# Nanobody variants against HxsD

The target was the bacterial His-Xaa-Ser system protein HxsD, or possibly one domain of it: MTTSMSDVVVVFSASVQSLGALQEAAYRLIGQASCHIDESDGRYVCRLSPSHLQIDGDELRTHFLNLVTDENLREKVGRETGRLRDVIVALAFGSLAERE

The starting binder was a nanobody: EVQLVESGGGLVQAGGSLRLFCAASGFTVSDYPMSWLRQAPGKRREWVALIASDGFIAYADSVKDRFTISRDNAKNTVSLQMNSLKPEDTAIYFCARGYTLGGVVLADSYDYWGQGTQVTVSS

Here is the predicted structure of the unmutated complex.
Amino acid sequence: MTTSMSDVVVVFSASVQSLGALQEAAYRLIGQASCHIDESDGRYVCRLSPSHLQIDGDELRTHFLNLVTDENLREKVGRETGRLRDVIVALAFGSLAERE
Amino acid sequence: EVQLVESGGGLVQAGGSLRLFCAASGFTVSDYPMSWLRQAPGKRREWVALIASDGFIAYADSVKDRFTISRDNAKNTVSLQMNSLKPEDTAIYFCARGYTLGGVVLADSYDYWGQGTQVTVSS
């Protein structure tokens, strides 16, 4: 019995997990694994194929999940920063329009 | 004691069908994500299909639309209906129990699996 040759397969709910964060987390694993992400019935099925036989699947899974958490936080910060930027642009644009 | 026993394998011609069964004891199959895996000689073990505890079903691209996973809670079994079989489907097929962590289904990490059943598809 061995698990060393198996792909990592993890399923997320698309209602609470963005595709972008999954793609960014997968990108940060280049060199360790390739990732294929399928959407099915409101879920993302992530399959990571280790690039080398010595890569431990449990460690790869833990690393991927930690990266997903990190990318989720980056998205939250980006949305908050973007909203501020949008407000600043709207105020500037609205001021110019009023002067006409 | 947790056990998983696969059955239903055999020799079949290309284009044919087989139905595999996984009999579970020591736990209730509907409480866990359950997977079918396969391993051909000289190849990596490959995930084939998943049925999650809530009924969500997923397949590998190579078997989508040809294979159907199902669960019979009364008999505490998981089944794999395999249609339109190809020589590439030749492998030992394993039933495996996964788990869920923090709402995320781990269909690749198995704490139990069976001895496997051989499927051979001749051309």

Residues are numbered sequentially along each chain, without an antibody numbering scheme. All structures and binding effects came from computation rather than measurement.

The site centered on a target strand running from Val9 to Phe12. In the binder's CDR3 loop, Val105 and Ala107 made backbone hydrogen bonds with target Val11 and Val9, while Asp108 formed a salt bridge with target Arg61 on a nearby helix. In CDR2, Phe56 lay against target Val11, Ser40, Asp41, Arg43 and Val45. Each variant was built on and compared with the best design so far, called the template.

## 1. Ala107Ser

In the predictions, Ala107Ser appeared to compromise binding. The CDR3 alanine had rested against target Val9 and paired with its backbone, whereas the variant could not be placed reliably. Serine can make the same backbone bonds, so its polar hydroxyl probably suited the nonpolar valine poorly. Alanine stayed.

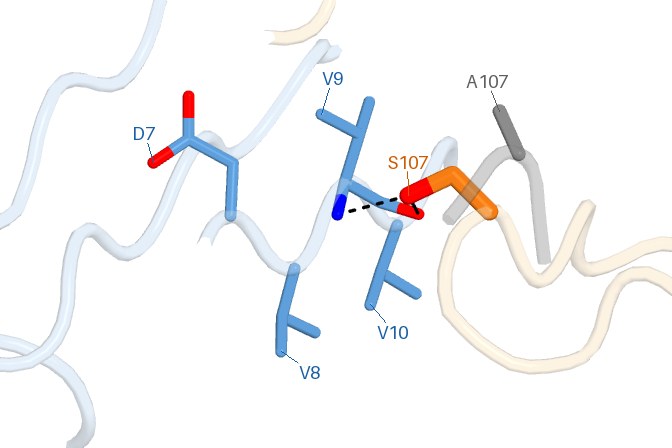
Ala107Ser is shown with the old side chain gray, the new one orange, and target Asp7 through Val10 blue. Only one of the repeated predictions is pictured each time, with dashes for its possible hydrogen bonds; the discussion ignores those that don't recur across predictions.

## 2. Phe56Arg and Asp108Asn

For binding to HxsD, Phe56Arg with Asp108Asn was computed to be strongly unfavorable. The pair removed both the CDR2 ring and the CDR3 charge that had engaged target Arg61. No dependable complex emerged, and this variant alone could not apportion the loss. Neither substitution was kept.

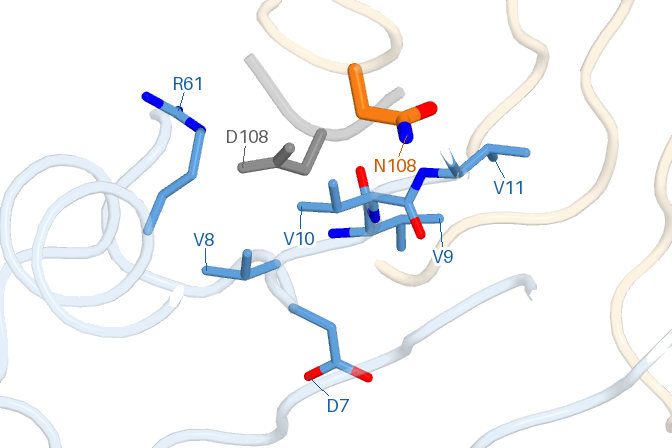
Asp108Asn is overlaid on the template's pose, near target Asp7 through Val11 and Arg61.

## 3. Phe56Ile and Ala107Val

Predicted affinity after Phe56Ile and Ala107Val stood far below the template's, and the binding geometry was uncertain. Isoleucine may have covered the patch around target Val11 and Val45 less well, and valine may have crowded the backbone pairing at target Val9. Their effects were not separated, and both were dropped.

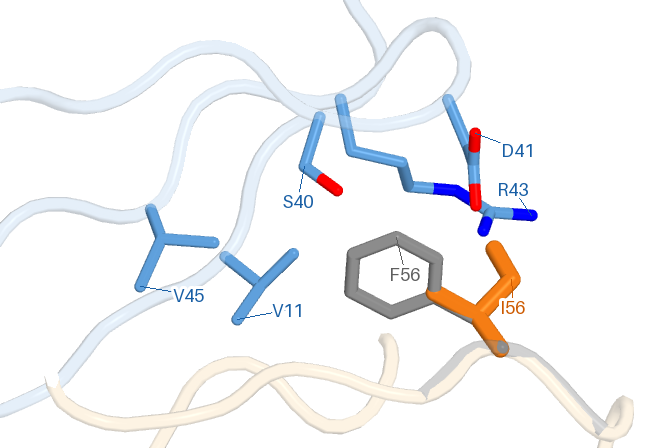
Phe56Ile is overlaid on the template's pose, among target Val11, Ser40, Asp41, Arg43 and Val45.

## 4. Phe56Arg

Following Phe56Arg alone, the target was expected to be bound far more weakly, again without a trustworthy pose. A flexible, positive side chain plausibly fitted badly between the target's valines and its like-charged Arg43. This substitution was sufficient to produce a loss like that of variant 2, and phenylalanine remained.

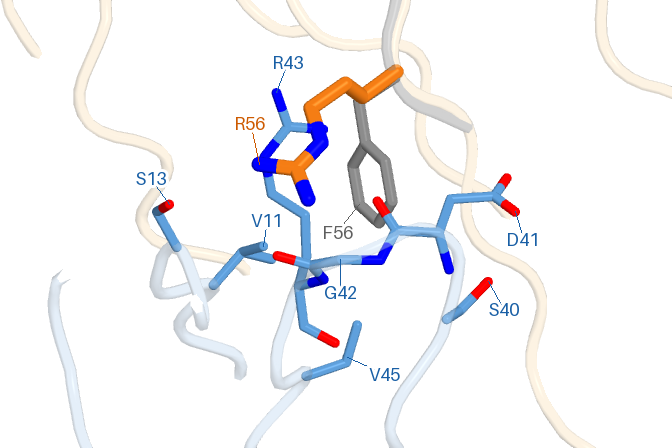
Phe56Arg is laid onto the template's pose, beside target Val11, Ser40 through Arg43, and Val45.

## 5. Leu106Phe

In the Leu106Phe variant, the binder's modelled hold on the target was stronger. The CDR3 leucine had contacted target Val10 and Arg61. Phenylalanine preserved those contacts and also reached target Leu65, suggesting that the larger ring better filled the space between strand and helix. This variant became the template.

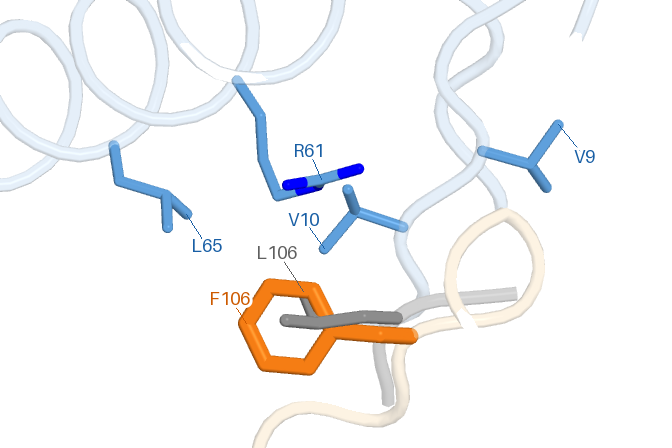
Leu106Phe is shown with target Val9, Val10, Arg61 and Leu65.

## 6. Val104Phe

By the calculations, Val104Phe appeared to weaken binding. The CDR3 valine had leaned on target Phe12, but the new ring only grazed Val11 and Phe12. The binder shifted, and its Asp108 lost packing against target Val8 and Val9. The ring was probably too bulky here and was not retained.

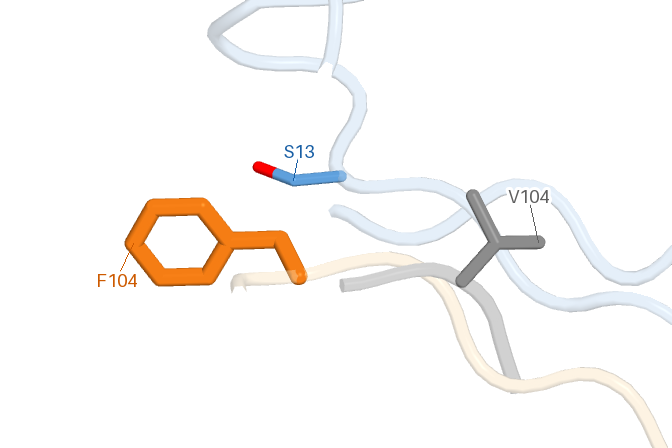
Val104Phe is shown near target Ser13, with the template laid onto the new pose.

## 7. Val104Ile and Tyr110Ser

Against HxsD, Val104Ile with Tyr110Ser was predicted to be highly favorable. In CDR3, isoleucine met target Phe12 as valine had, and neither residue at 110 made a lasting target contact. The gains appeared in the binder's framework: Arg44 hydrogen-bonded to target Ser49, while Arg45 paired with the backbone of target Met5 and touched Ser6.

The local contacts did not explain so large an effect, and neither substitution could be credited alone. Both entered the template.

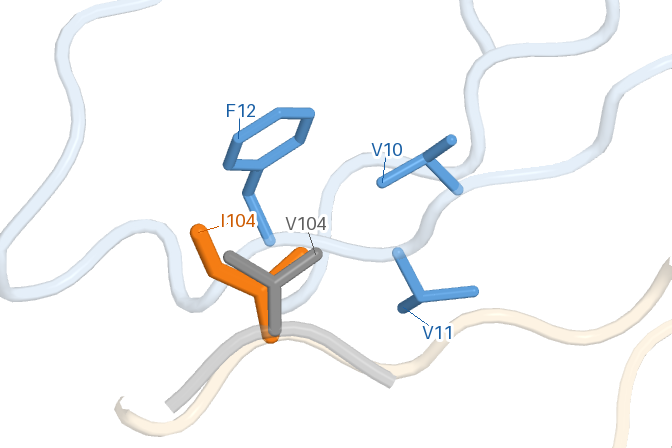
Val104Ile is shown beside target Val10, Val11 and Phe12.

## 8. Phe56Asp and Ala58Leu

Computed affinity after Phe56Asp and Ala58Leu, both in CDR2, fell far below the template's. Aspartate formed a salt bridge with target Arg43 but gave up the ring's other contacts. Leucine touched target Val11 where alanine had touched Val45. The binder also moved, and its Asp108 no longer rested on target Asp7. The new charge pair apparently could not offset these changes, and both substitutions were discarded.

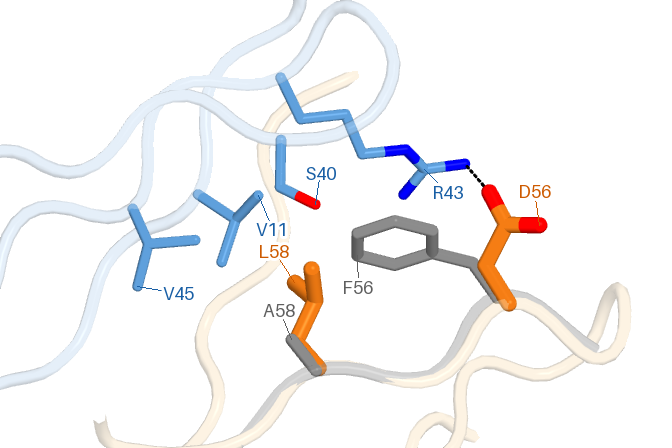
Phe56Asp and Ala58Leu are shown with target Val11, Ser40, Arg43 and Val45, the template overlaid on the new pose.

## 9. Leu50Thr and Tyr99Gln

Following Leu50Thr and Tyr99Gln, the target was expected to be bound about as well as before. Leu50 in CDR2 had only brushed target Val11, as had Tyr99 in CDR3 with target Arg61. Neither replacement made a persistent contact, so there was presumably little to lose. The template was unchanged.

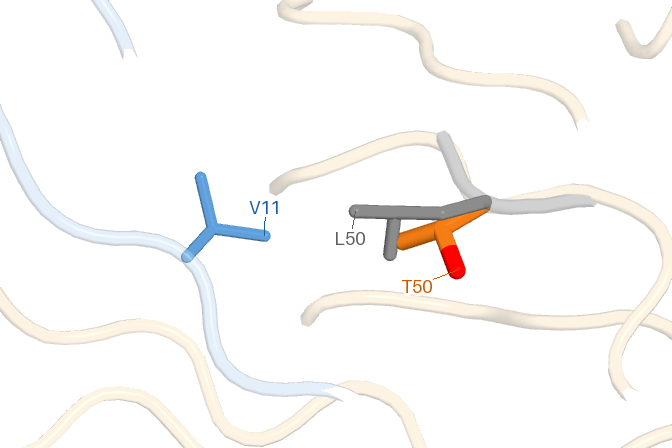
Leu50Thr is shown near target Val11.

## 10. Phe56Glu

In the Phe56Glu variant, the predicted hold on the target was much weaker, and no reliable arrangement was found. Although glutamate could in principle pair with target Arg43, it was probably a poor partner for the target's valines and acidic Asp41. It was not adopted.

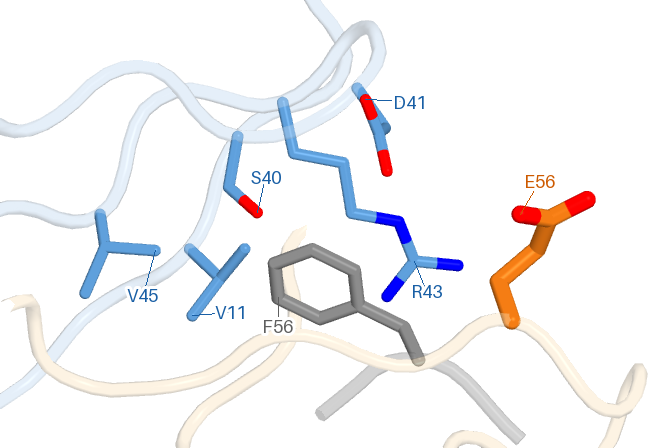
Phe56Glu is shown among target Val11, Ser40, Asp41, Arg43 and Val45.

## 11. Phe56Thr

As modelled, Phe56Thr appeared to compromise binding severely. Of the ring's target partners, threonine retained only Arg43, and binder Trp47 lost its backbone hydrogen bond to target Asp7. Since threonine is uncharged, lost coverage seemed enough to do harm. The template stood.

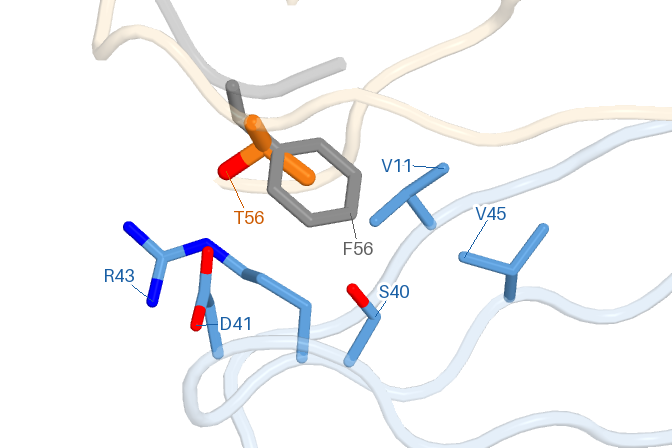
Phe56Thr is shown against target Val11, Ser40, Asp41, Arg43 and Val45.

## 12. Phe56Leu

For binding to HxsD, Phe56Leu was computed to be unfavorable. Leucine likewise contacted only target Arg43, although the binder's framework Asp61 gained a salt bridge with target Arg47. The loss was milder than with threonine, perhaps because leucine preserved more nonpolar bulk. Phenylalanine was kept.

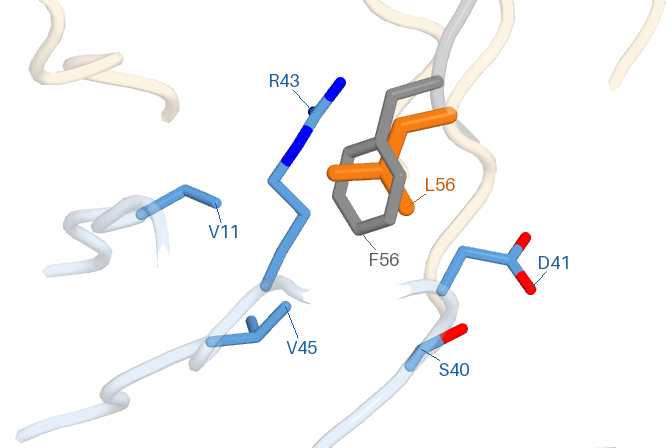
Phe56Leu is shown with target Val11, Ser40, Asp41, Arg43 and Val45.

## 13. Phe56Ile

Predicted affinity after Phe56Ile lay far beneath the template's. Isoleucine touched target Asp41 and Arg43 but missed Val11, Ser40 and Val45. Backbone hydrogen bonds from binder Arg45 and Trp47 to the target's Met5–Asp7 segment also disappeared. Hydrophobicity alone seemed insufficient, and branching near the backbone, shared with threonine, may have added to the cost. The variant was set aside.

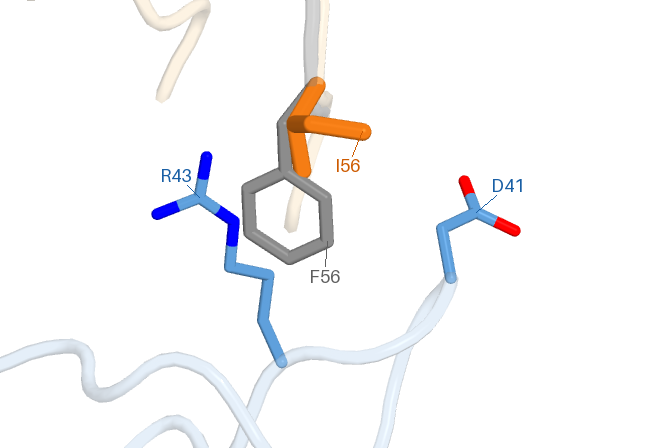
Phe56Ile is shown by target Asp41 and Arg43, with the template laid onto the new pose.

## 14. Asp108Lys and Ser110Arg

Following Asp108Lys and Ser110Arg, predicted binding was about as good as the template's. Aspartate had lain along target Asp7 through Val9, hydrogen-bonded to the Val9 backbone and paired with Arg61. Lysine merely skimmed target Ser6 and Asp7, while arginine gave the previously unengaged position 110 a salt bridge to target Asp58. These CDR3 changes may have offset each other, and neither was carried forward.

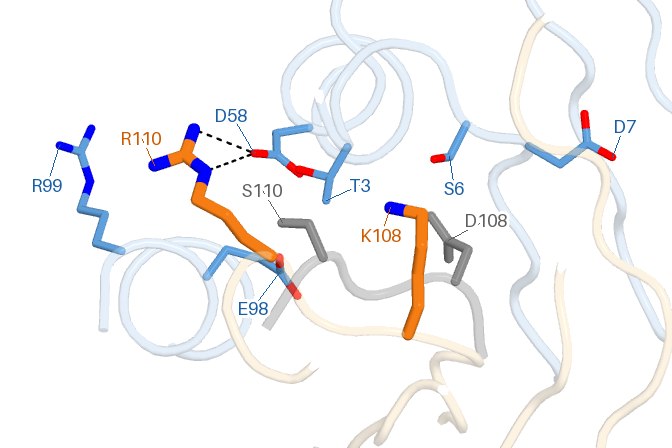
Asp108Lys and Ser110Arg are shown near target Ser6, Asp7 and Asp58, with the template overlaid on the new pose.

## 15. Asp108Asn

In the Asp108Asn variant, the computed hold on the target was stronger. Asparagine surrendered the salt bridge and made only glancing contact with target Asp7, Val9 and Arg61. However, binder Tyr99 gained a hydrogen bond to target Arg61, as did binder Ser110 to target Asp58. The benefit may therefore have come indirectly, from how CDR3 settled. The result also pointed to Phe56Arg as the liability in variant 2. Asn108 joined the template.

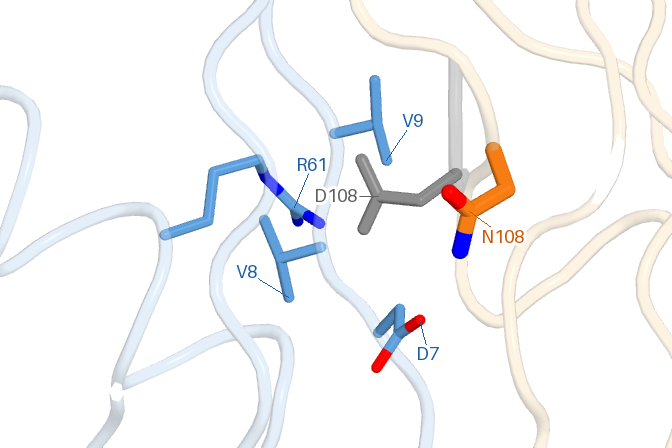
Asp108Asn is shown with target Asp7, Val8, Val9 and Arg61.

## 16. Asn108Glu

In the predictions, Asn108Glu appeared roughly neutral. Glutamate replaced asparagine's light contacts with a salt bridge to target Arg61, which lost its hydrogen bond with binder Tyr99. This looked like an even trade and argued against negative charge itself having been aspartate's drawback. Asparagine stayed.

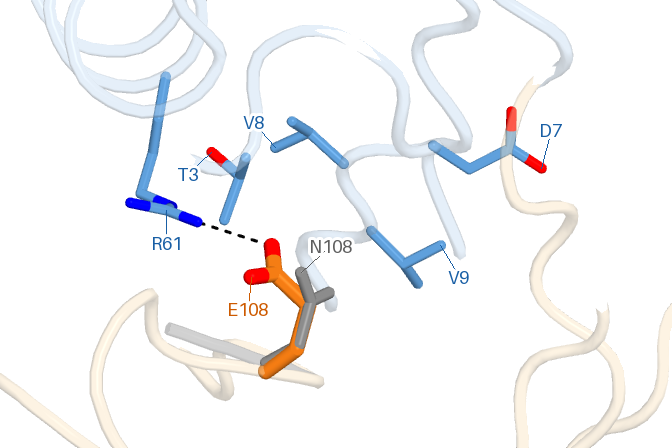
Asn108Glu is shown near target Asp7 through Val9 and Arg61.

## 17. Gly103Ser

Against HxsD, Gly103Ser had essentially no predicted effect. The CDR3 glycine had scarcely reached target Val11, and serine added only a faint contact with target Val16. The position seemed to tolerate a small side chain without benefiting, and glycine was retained.

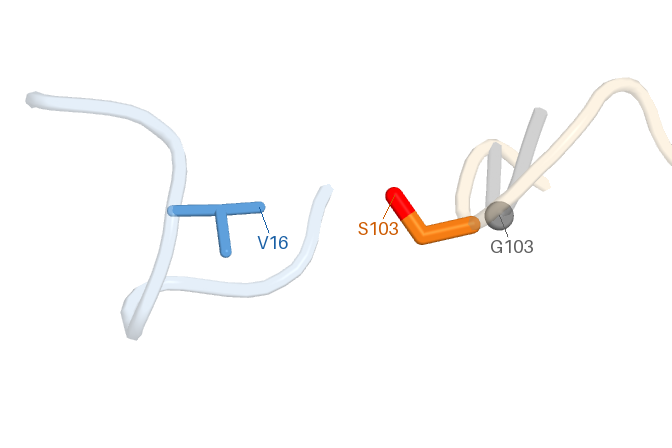
Gly103Ser is shown near target Val16.

## The final design

Variant 15 was the best overall, with predicted binding far better than the starting design's. It carried Val104Ile, Leu106Phe, Asp108Asn and Tyr110Ser: EVQLVESGGGLVQAGGSLRLFCAASGFTVSDYPMSWLRQAPGKRREWVALIASDGFIAYADSVKDRFTISRDNAKNTVSLQMNSLKPEDTAIYFCARGYTLGGIVFANSSDYWGQGTQVTVSS

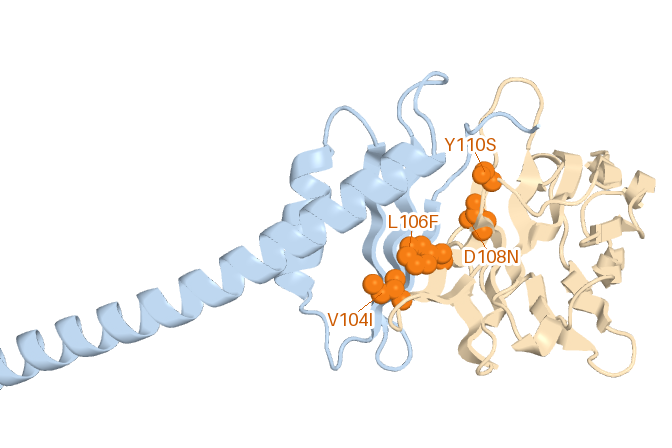
The final complex is shown with the target pale blue, the binder pale orange, and side chains that differ from the start as orange spheres.

## What HxsD wants from a binder

The predictions favored a CDR3 paired with the target strand through binder Val105 and Ala107, with nonpolar side chains sized to each position. Alanine was preferred to serine at 107, and phenylalanine at 106 spanned target Val10, Arg61 and Leu65. Position 104 suited a branched aliphatic residue rather than a ring, with isoleucine favored in combination with Ser110.

In CDR2, the clearest preference was for an aromatic Phe56 over the patch around target Val11, Arg43 and Val45. Every charged, polar or aliphatic replacement tried lowered predicted binding, leucine least. Binder Asp54 supplied a salt bridge to target Arg43, and framework Arg44, Arg45 and Trp47 held the target's Met5–Asp7 segment.

Near the target helix, the predictions favored asparagine or glutamate over aspartate at binder position 108. They gave no support for sacrificing broad packing to gain a salt bridge.